Substitutions in a minibinder against a bacterial N-acetyltransferase

The binder covered an exposed strand edge on a bacterial N-acetyltransferase, a largely hydrophobic surface between that strand and a neighboring helix, and an acidic patch near the N-terminus. All structures and binding effects described here were computed, not measured.

Target sequence: MPEDWDDLFAVASDPLIWEQHPESDRYKEDVFKIFFREALESGGAFVIIDKKSQQIIGSTRFYGYDPEKSEIEIGWTFLARKYWGGRYNREMKRLMLTHAFKFVERVVFFVGAKNFRSQKAMEKLGAIRNGMVKRTYGNHPSALNVKYVIKKPHGM

Starting binder, 66 residues: MSAAARALAPFAQPGMFLASEDPNIRYLGPEGPPPSEEEYERLERIYDPADVEVYREMMEARARRR

Folding the sequences together gives this model.
């Protein structure tokens, strides 16, 4: 297995991480192997590292750069549950946003319509709802998602 | 590397590292060449040198594995 597999699956194997996600079975090894392979193949994925412990605590990904709309997606984000509800998600997103805004005017996110925890986190981050869209997750049926947008701050 | 992955290169590529007070993030994907000393010096101008040193140690450890 690639070097980061053991650390990432150790985090992802907690079913409560995925409970509100449209693909709620990502904690299963066979499902997460596909998720991990797609992350490696995407070219847009990162691991998230807690500085104090130096442990991998999750992953996130850039996806779907659209130069005509001047936008890119951030998604496929997960964190070990002990890091939820605090600064870790906010600061990780700020790192990615600061970097992305060197190249685009907008960053978009898609959050499952039943994933209320992630919707709250996006709204605390200052993201604005911008419609609903159906998206397909692996072999699961299409699921309704809320589209969120963060525009490049004036003066950045 | 796929065409979609090449299109993402400005946003994410082998060796990329972004640091904050907590957490840090680093590229997940096929290995590229290890960062040069020039790249570490550039990162030290942008980020806390202590964070860059932890990253260097990680990348050197990865380079020693097979």
């Amino acid at each position: 297995m690639p070097e980061d597999w053991d650390d990432l699956f150790a985090v992802a194997s907690d079913p409560l991480i995925w409970e509100q996600h449209p693909e709620s079975d990502r904690y299963k090894e066979d499902v997460f192997k596909i998720f991990f392979r797609e992350a490696l193949e995407s070219g847009g994925a990162f691991v998230i590292i807690d500085k104090k412990s130096q442990q991998i605590i999750g992953s996130t990904r850039f996806y779907g750069y659209d130069p005509e709309k001047s936008e890119i997606e951030i998604g496929w984000t997960f964190l070990a549950r002990k890091y939820w509800g605090g600064r870790y998600n906010r600061e990780m997103k700020r790192l990615m946003l600061t970097h992305a805004f060197k190249f685009v005017e907008r960053v978009v996110f898609f959050v499952g319509a039943k994933n209320f925890r992630s919707q709250k986190a996006m709204e605390k981050l200052g993201a604005i709802r911008n419609g609903m869209v159906k998206r397909t997750y692996g072999n699961h049926p299409s699921a309704l998602n809320v589209k969120y947008v963060i525009k490049k701050p004036h003066g950045m | 590397m796929s065409a979609a992955a090449r299109a993402l290169a400005p946003f994410a590529q082998p060796g990329m590292f972004l640091a904050s007070e907590d957490p840090n993030i680093r590229y997940l994907g096929p290995e590229g060449p290890p960062p040069s000393e020039e790249e570490y010096e550039r990162l030290e101008r942008i980020y806390d040198p202590a964070d860059v040193e932890v990253y260097r140690e990680m990348m050197e450890a990865r380079a020693r594995r097979r």

The binder's N24, R26 and L28 formed backbone hydrogen bonds with target I49, V47 and A45, extending the target's sheet. Binder F11 lay among hydrophobic side chains, while the last helix crossed target I49 and Q54. Each mutant was compared with the reference, the best design up to that point.

With P to Y at position 23 and N to L at position 24, predicted binding improved greatly. Both sat in the pairing strand. Y23 kept proline's contacts with target I48, Y88, E91 and M92 and also reached I57 and Y83. L24 retained the backbone bond to target I49 and added packing against it. Greater hydrophobic burial may have helped, though this mutant could not separate the substitutions. It became the reference.

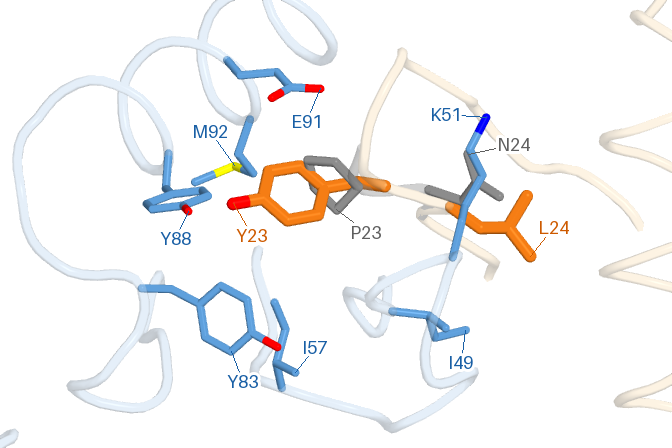
P to Y at position 23 and N to L at position 24 near target I49, I57, Y83 and Y88, with old side chains gray, new ones orange and target residues blue. Throughout, dashed lines are the polar contacts of just the one model drawn; the description keeps to bonds found in a majority of the models.

With P to H at position 30 in place, the binder was predicted to match the reference. This loop proline had only grazed target L40, and histidine only grazed E3, so little seemed to be at stake. Proline stayed.

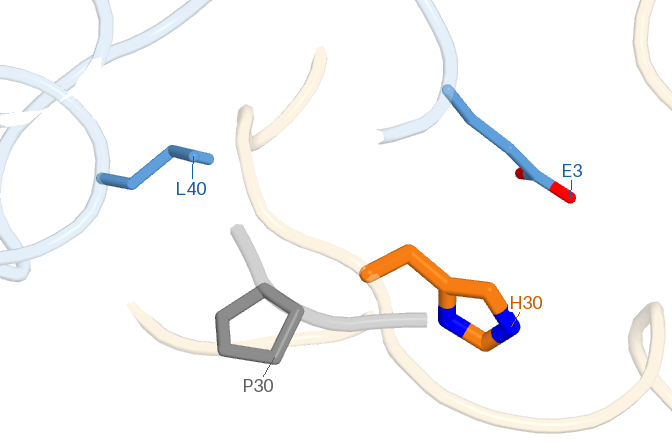
P to H at position 30, with target E3 and L40.

After I to V at position 25 and E to M at position 57, computed affinity held. The smaller valine still reached target F46, I48 and L95 from the strand, preserving a branched hydrophobic contact. In the last helix, methionine gave up glutamate's hydrogen bond to target Q54. Neither substitution was kept.

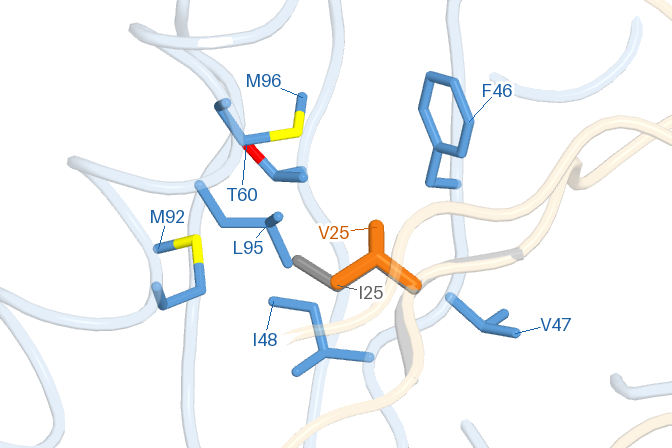
I to V at position 25, with target F46, I48 and L95.

Due to L to A at position 18 and E to Q at position 31, the modelled interaction was undermined. L18, in the first strand, had rested against target L95 and H99, which alanine scarcely reached. Glutamine removed a like charge near target E3 but also lost that loop contact. Lost leucine packing was a plausible cause, though not an isolated one, and both were discarded.

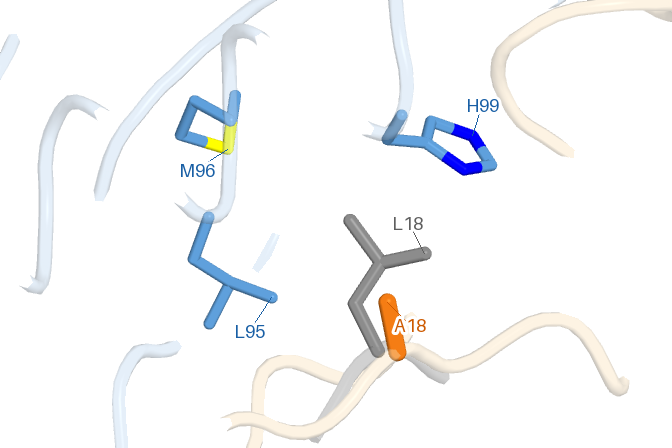
L to A at position 18, with target L95, M96 and H99.

For M to Q at position 58, predicted binding improved. Methionine in the last helix had leaned on target I49. Glutamine preserved that contact and added a hydrogen bond to the backbone of target Q54, suggesting that a similar-sized side chain with a polar tip suited this spot. This mutant became the reference.

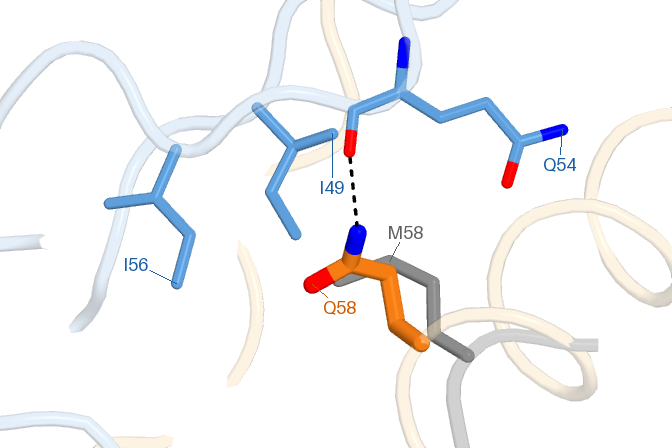
M to Q at position 58, with target I49, Q54 and I56.

Carrying R to W at position 66, the binder appeared to equal the reference in predicted binding. Tryptophan still touched target E3 but could not form arginine's salt bridge, so that terminal charge pair seemed dispensable. The substitution was not adopted.

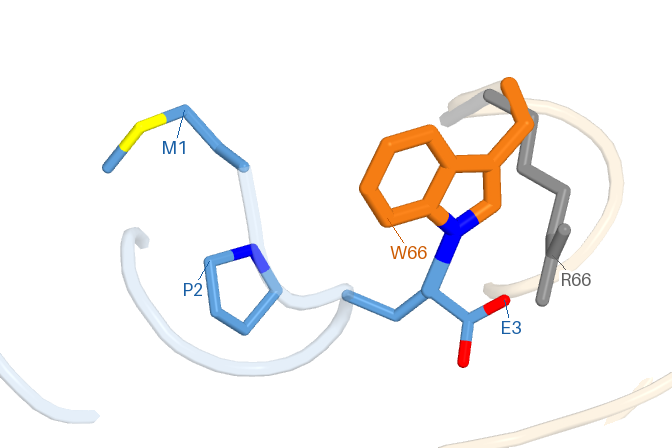
R to W at position 66, with target M1, P2 and E3.

Following E to D at position 37, expected affinity stayed about level. Neither acid made a lasting target contact from the second helix, and shortening the side chain preserved its charge. Glutamate remained.

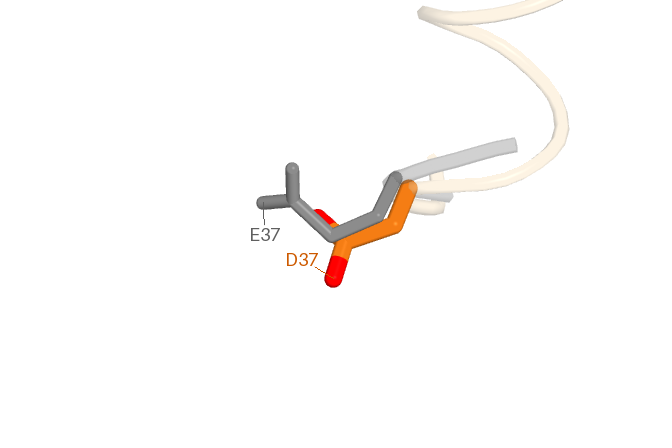
E to D at position 37, with no target residue close enough to draw.

Owing to I to K at position 25 and R to F at position 26, the predicted interaction was severely weakened. The mutant could not be placed reliably on the target, so only the old contacts offered clues. I25 had nestled against target F46, I48 and L95, where burying a lysine charge would probably be costly. Phenylalanine also could not replace the salt bridge from R26 to target D4. Either could have contributed, and both were dropped.

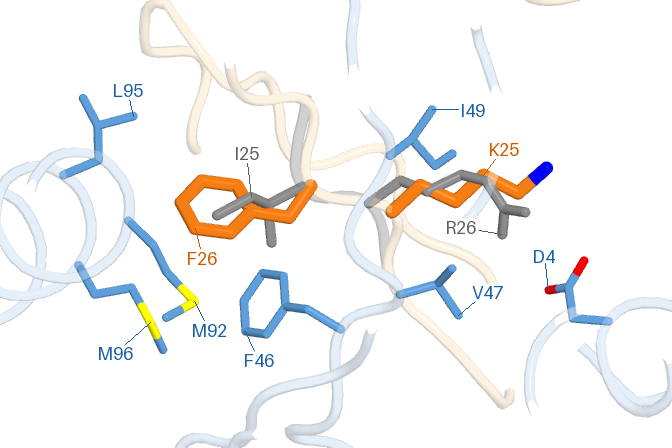
I to K at position 25 and R to F at position 26, with target D4, F46, V47 and L95.

As for L to M at position 24 and R to F at position 66, computed binding was essentially unaffected. Methionine lost leucine's packing against target I49 and K51 but kept the strand's backbone bond. Phenylalanine, like tryptophan earlier, touched target E3 without a salt bridge. The reference stood.

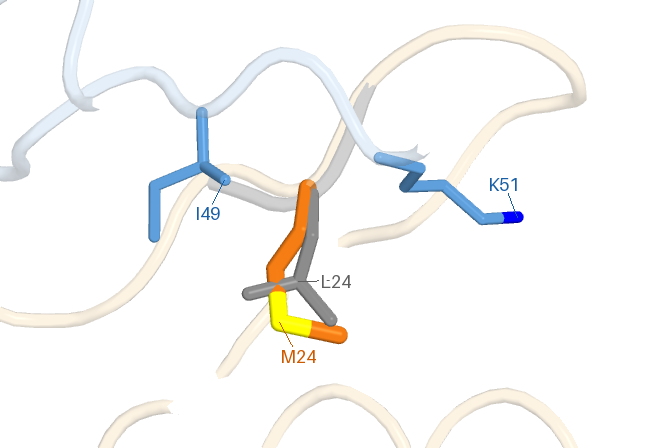
L to M at position 24, with target I49 and K51.

With A to F at position 12 and R to Y at position 26 in place, the binder was predicted to underperform the reference. In its loop, F12 added target F62 to alanine's contacts with G44 and F46, while binder F11 lost F62 and A100, suggesting competition for space. Y26 kept the strand pairing but traded the salt bridge with target D4 for a hydrogen bond. Crowding, lost charge or both might explain the result. Neither was retained.

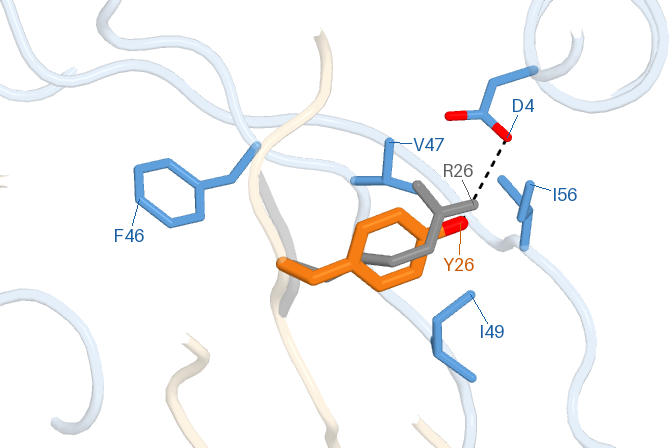
R to Y at position 26, with target D4, V47 and I49.

After E to S at position 57, modelled affinity held. Glutamate had lain against target Q54, which the short serine hardly reached, so this contact apparently contributed little. Serine was not carried forward.

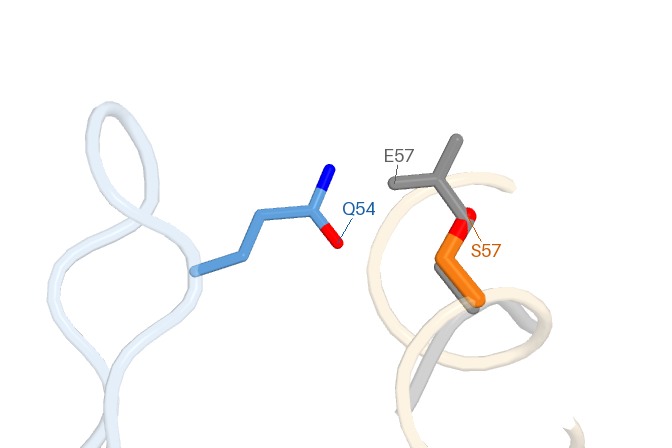
E to S at position 57, with target Q54.

Under E to Y at position 57, the computed interaction was undisturbed. Tyrosine rested against target Q54 as glutamate had. Acidic, small and bulky residues had now fared alike here, suggesting a tolerant rim position. Glutamate stayed.

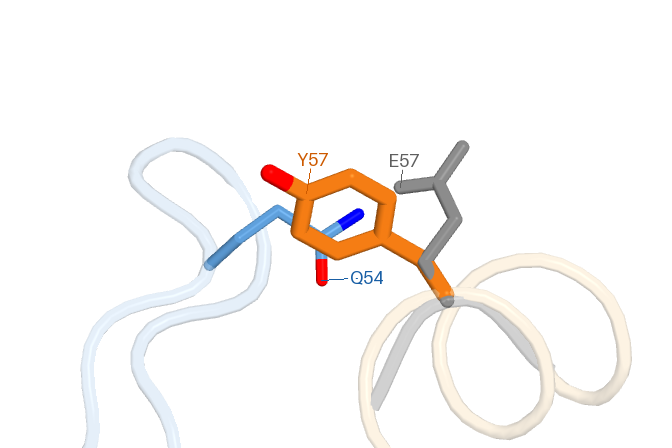
E to Y at position 57, with target Q54.

In the case of V to A at position 54 and R to Y at position 65, predicted binding suffered. Both lay in the last helix. Alanine lost valine's contact with target K51 and only brushed Q54. R65 had formed salt bridges with target D6 and D7 and a hydrogen bond to the E3 backbone, whereas tyrosine found no stable partner. Either loss could have mattered, and the pair was set aside.

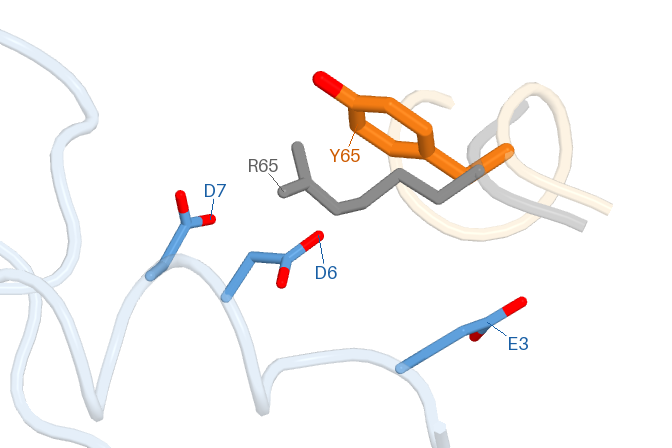
R to Y at position 65, with target E3, D6 and D7.

With M to L at position 16 and D to N at position 22, the binder was expected to match the reference. Both were loop residues. Leucine preserved methionine's contacts with target F46 and H99. Asparagine gave up a salt bridge to target R87 but replaced repulsion from E91 with a hydrogen bond, perhaps an even trade. Neither was kept.

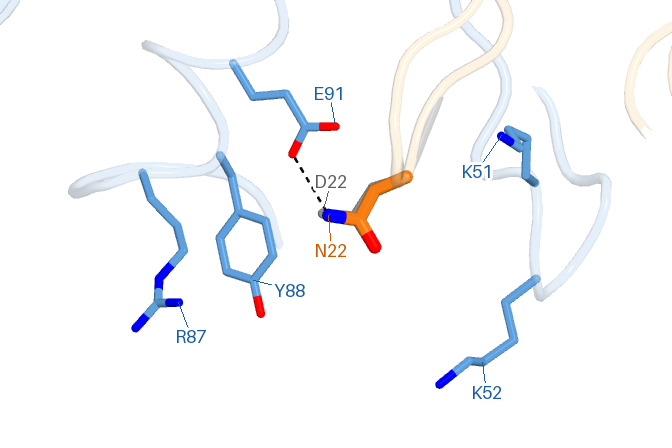
D to N at position 22, with target K51, R87 and E91.

As a result of V to F at position 54 and A to R at position 61, predicted affinity increased. Valine had touched target K51, while the broader ring spread across I49, K51 and Q54. Arginine reached the target Q54 backbone with a hydrogen bond, where alanine had made no lasting contact. Together they probably seated the last helix more firmly, and both entered the reference.

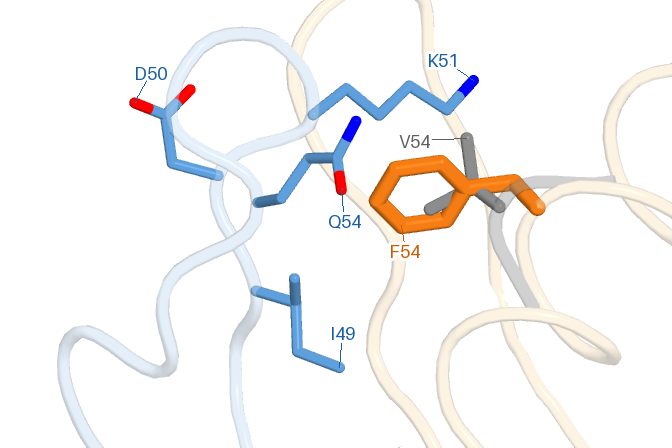
V to F at position 54, with target I49, K51 and Q54.

Due to F to R at position 54, the modelled interaction was undermined. Arginine lost the ring's contacts with target I49 and Q54 and brought a positive charge beside K51. Poorer packing and repulsion were both likely costs, so phenylalanine stayed.

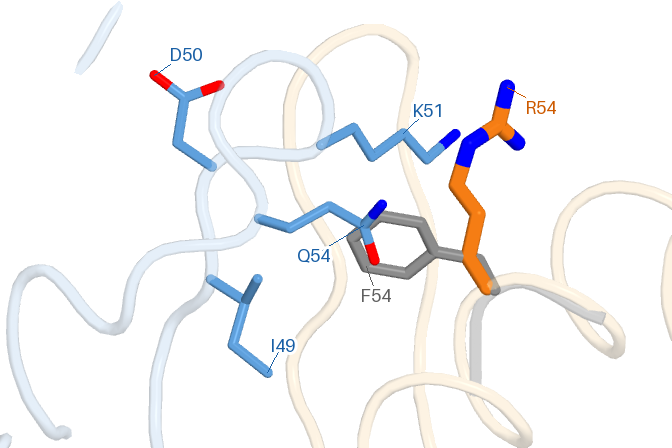
F to R at position 54, with target I49, K51 and Q54.

For L to N at position 24, which restored the starting residue, predicted binding suffered greatly. Both residues made the same backbone bond to target I49, so the contacts did not explain the drop. Because methionine had been tolerated, one possibility was that asparagine, more polar and less inclined to form strands, supported the pairing poorly. The result suggested that L24 had contributed to the first mutant's gain, and leucine was retained.

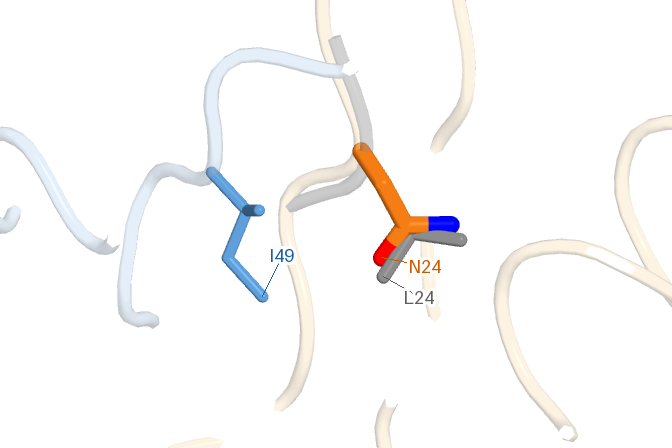
L to N at position 24, with target I49.

With R to Q at position 61 in place, the binder was predicted to match the reference. Arginine's hydrogen bond to the target Q54 backbone gave way to one from glutamine to the Q54 side chain, so positive charge seemed unnecessary here. Arginine remained.

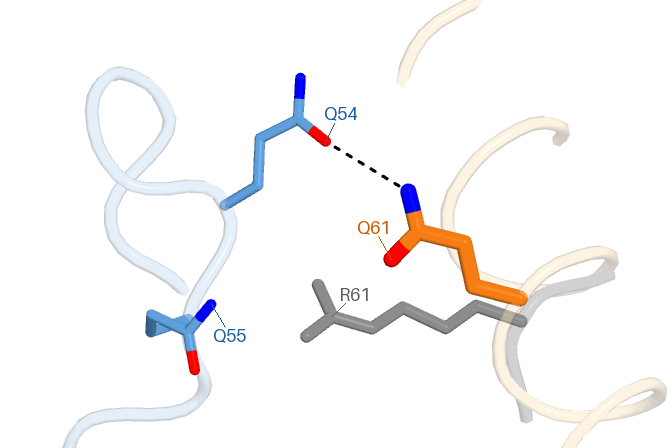
R to Q at position 61, with target Q54 and Q55.

The best design overall carried Y23, L24, F54, Q58 and R61. It had a confidently modelled interface and was predicted to bind far better than the starting binder.

Final sequence: MSAAARALAPFAQPGMFLASEDYLIRYLGPEGPPPSEEEYERLERIYDPADVEFYREQMERRARRR

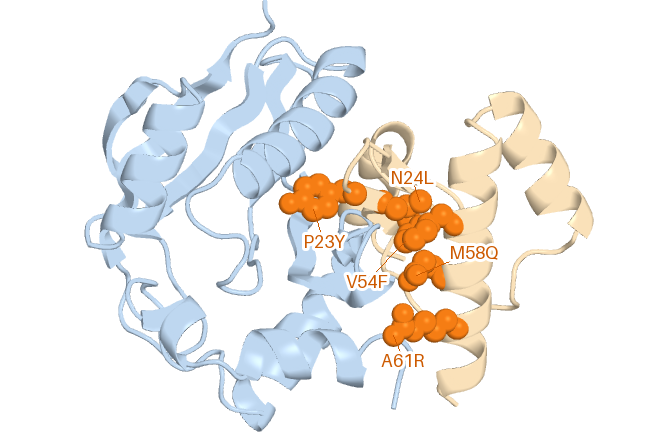
The final complex, with the target pale blue, the binder pale orange and side chains that differ from the start as orange spheres.

The predictions favored a binder strand paired along target A45 to I49, with leucine or methionine at position 24 and isoleucine or valine at 25. Y23 reached farther across the hydrophobic surface and R26 paired with target D4, though neither was tested alone. Binder L18 covered target L95 and H99, while F11 and L28 made broad, largely hydrophobic contacts but were never varied. In the last helix, the predictions favored phenylalanine at 54, glutamine at 58, a hydrogen-bonding residue at 61 and probably arginine at 65, facing the acidic patch. Binder positions 30, 37, 57 and 66 tolerated what was tried.

The clearest choices to avoid were asparagine at 24 and arginine at 54. On the less certain evidence of paired substitutions, the predictions also disfavored a charge at 25, an aromatic residue at 26 or 65, extra bulk at 12, and alanine at 18 or 54.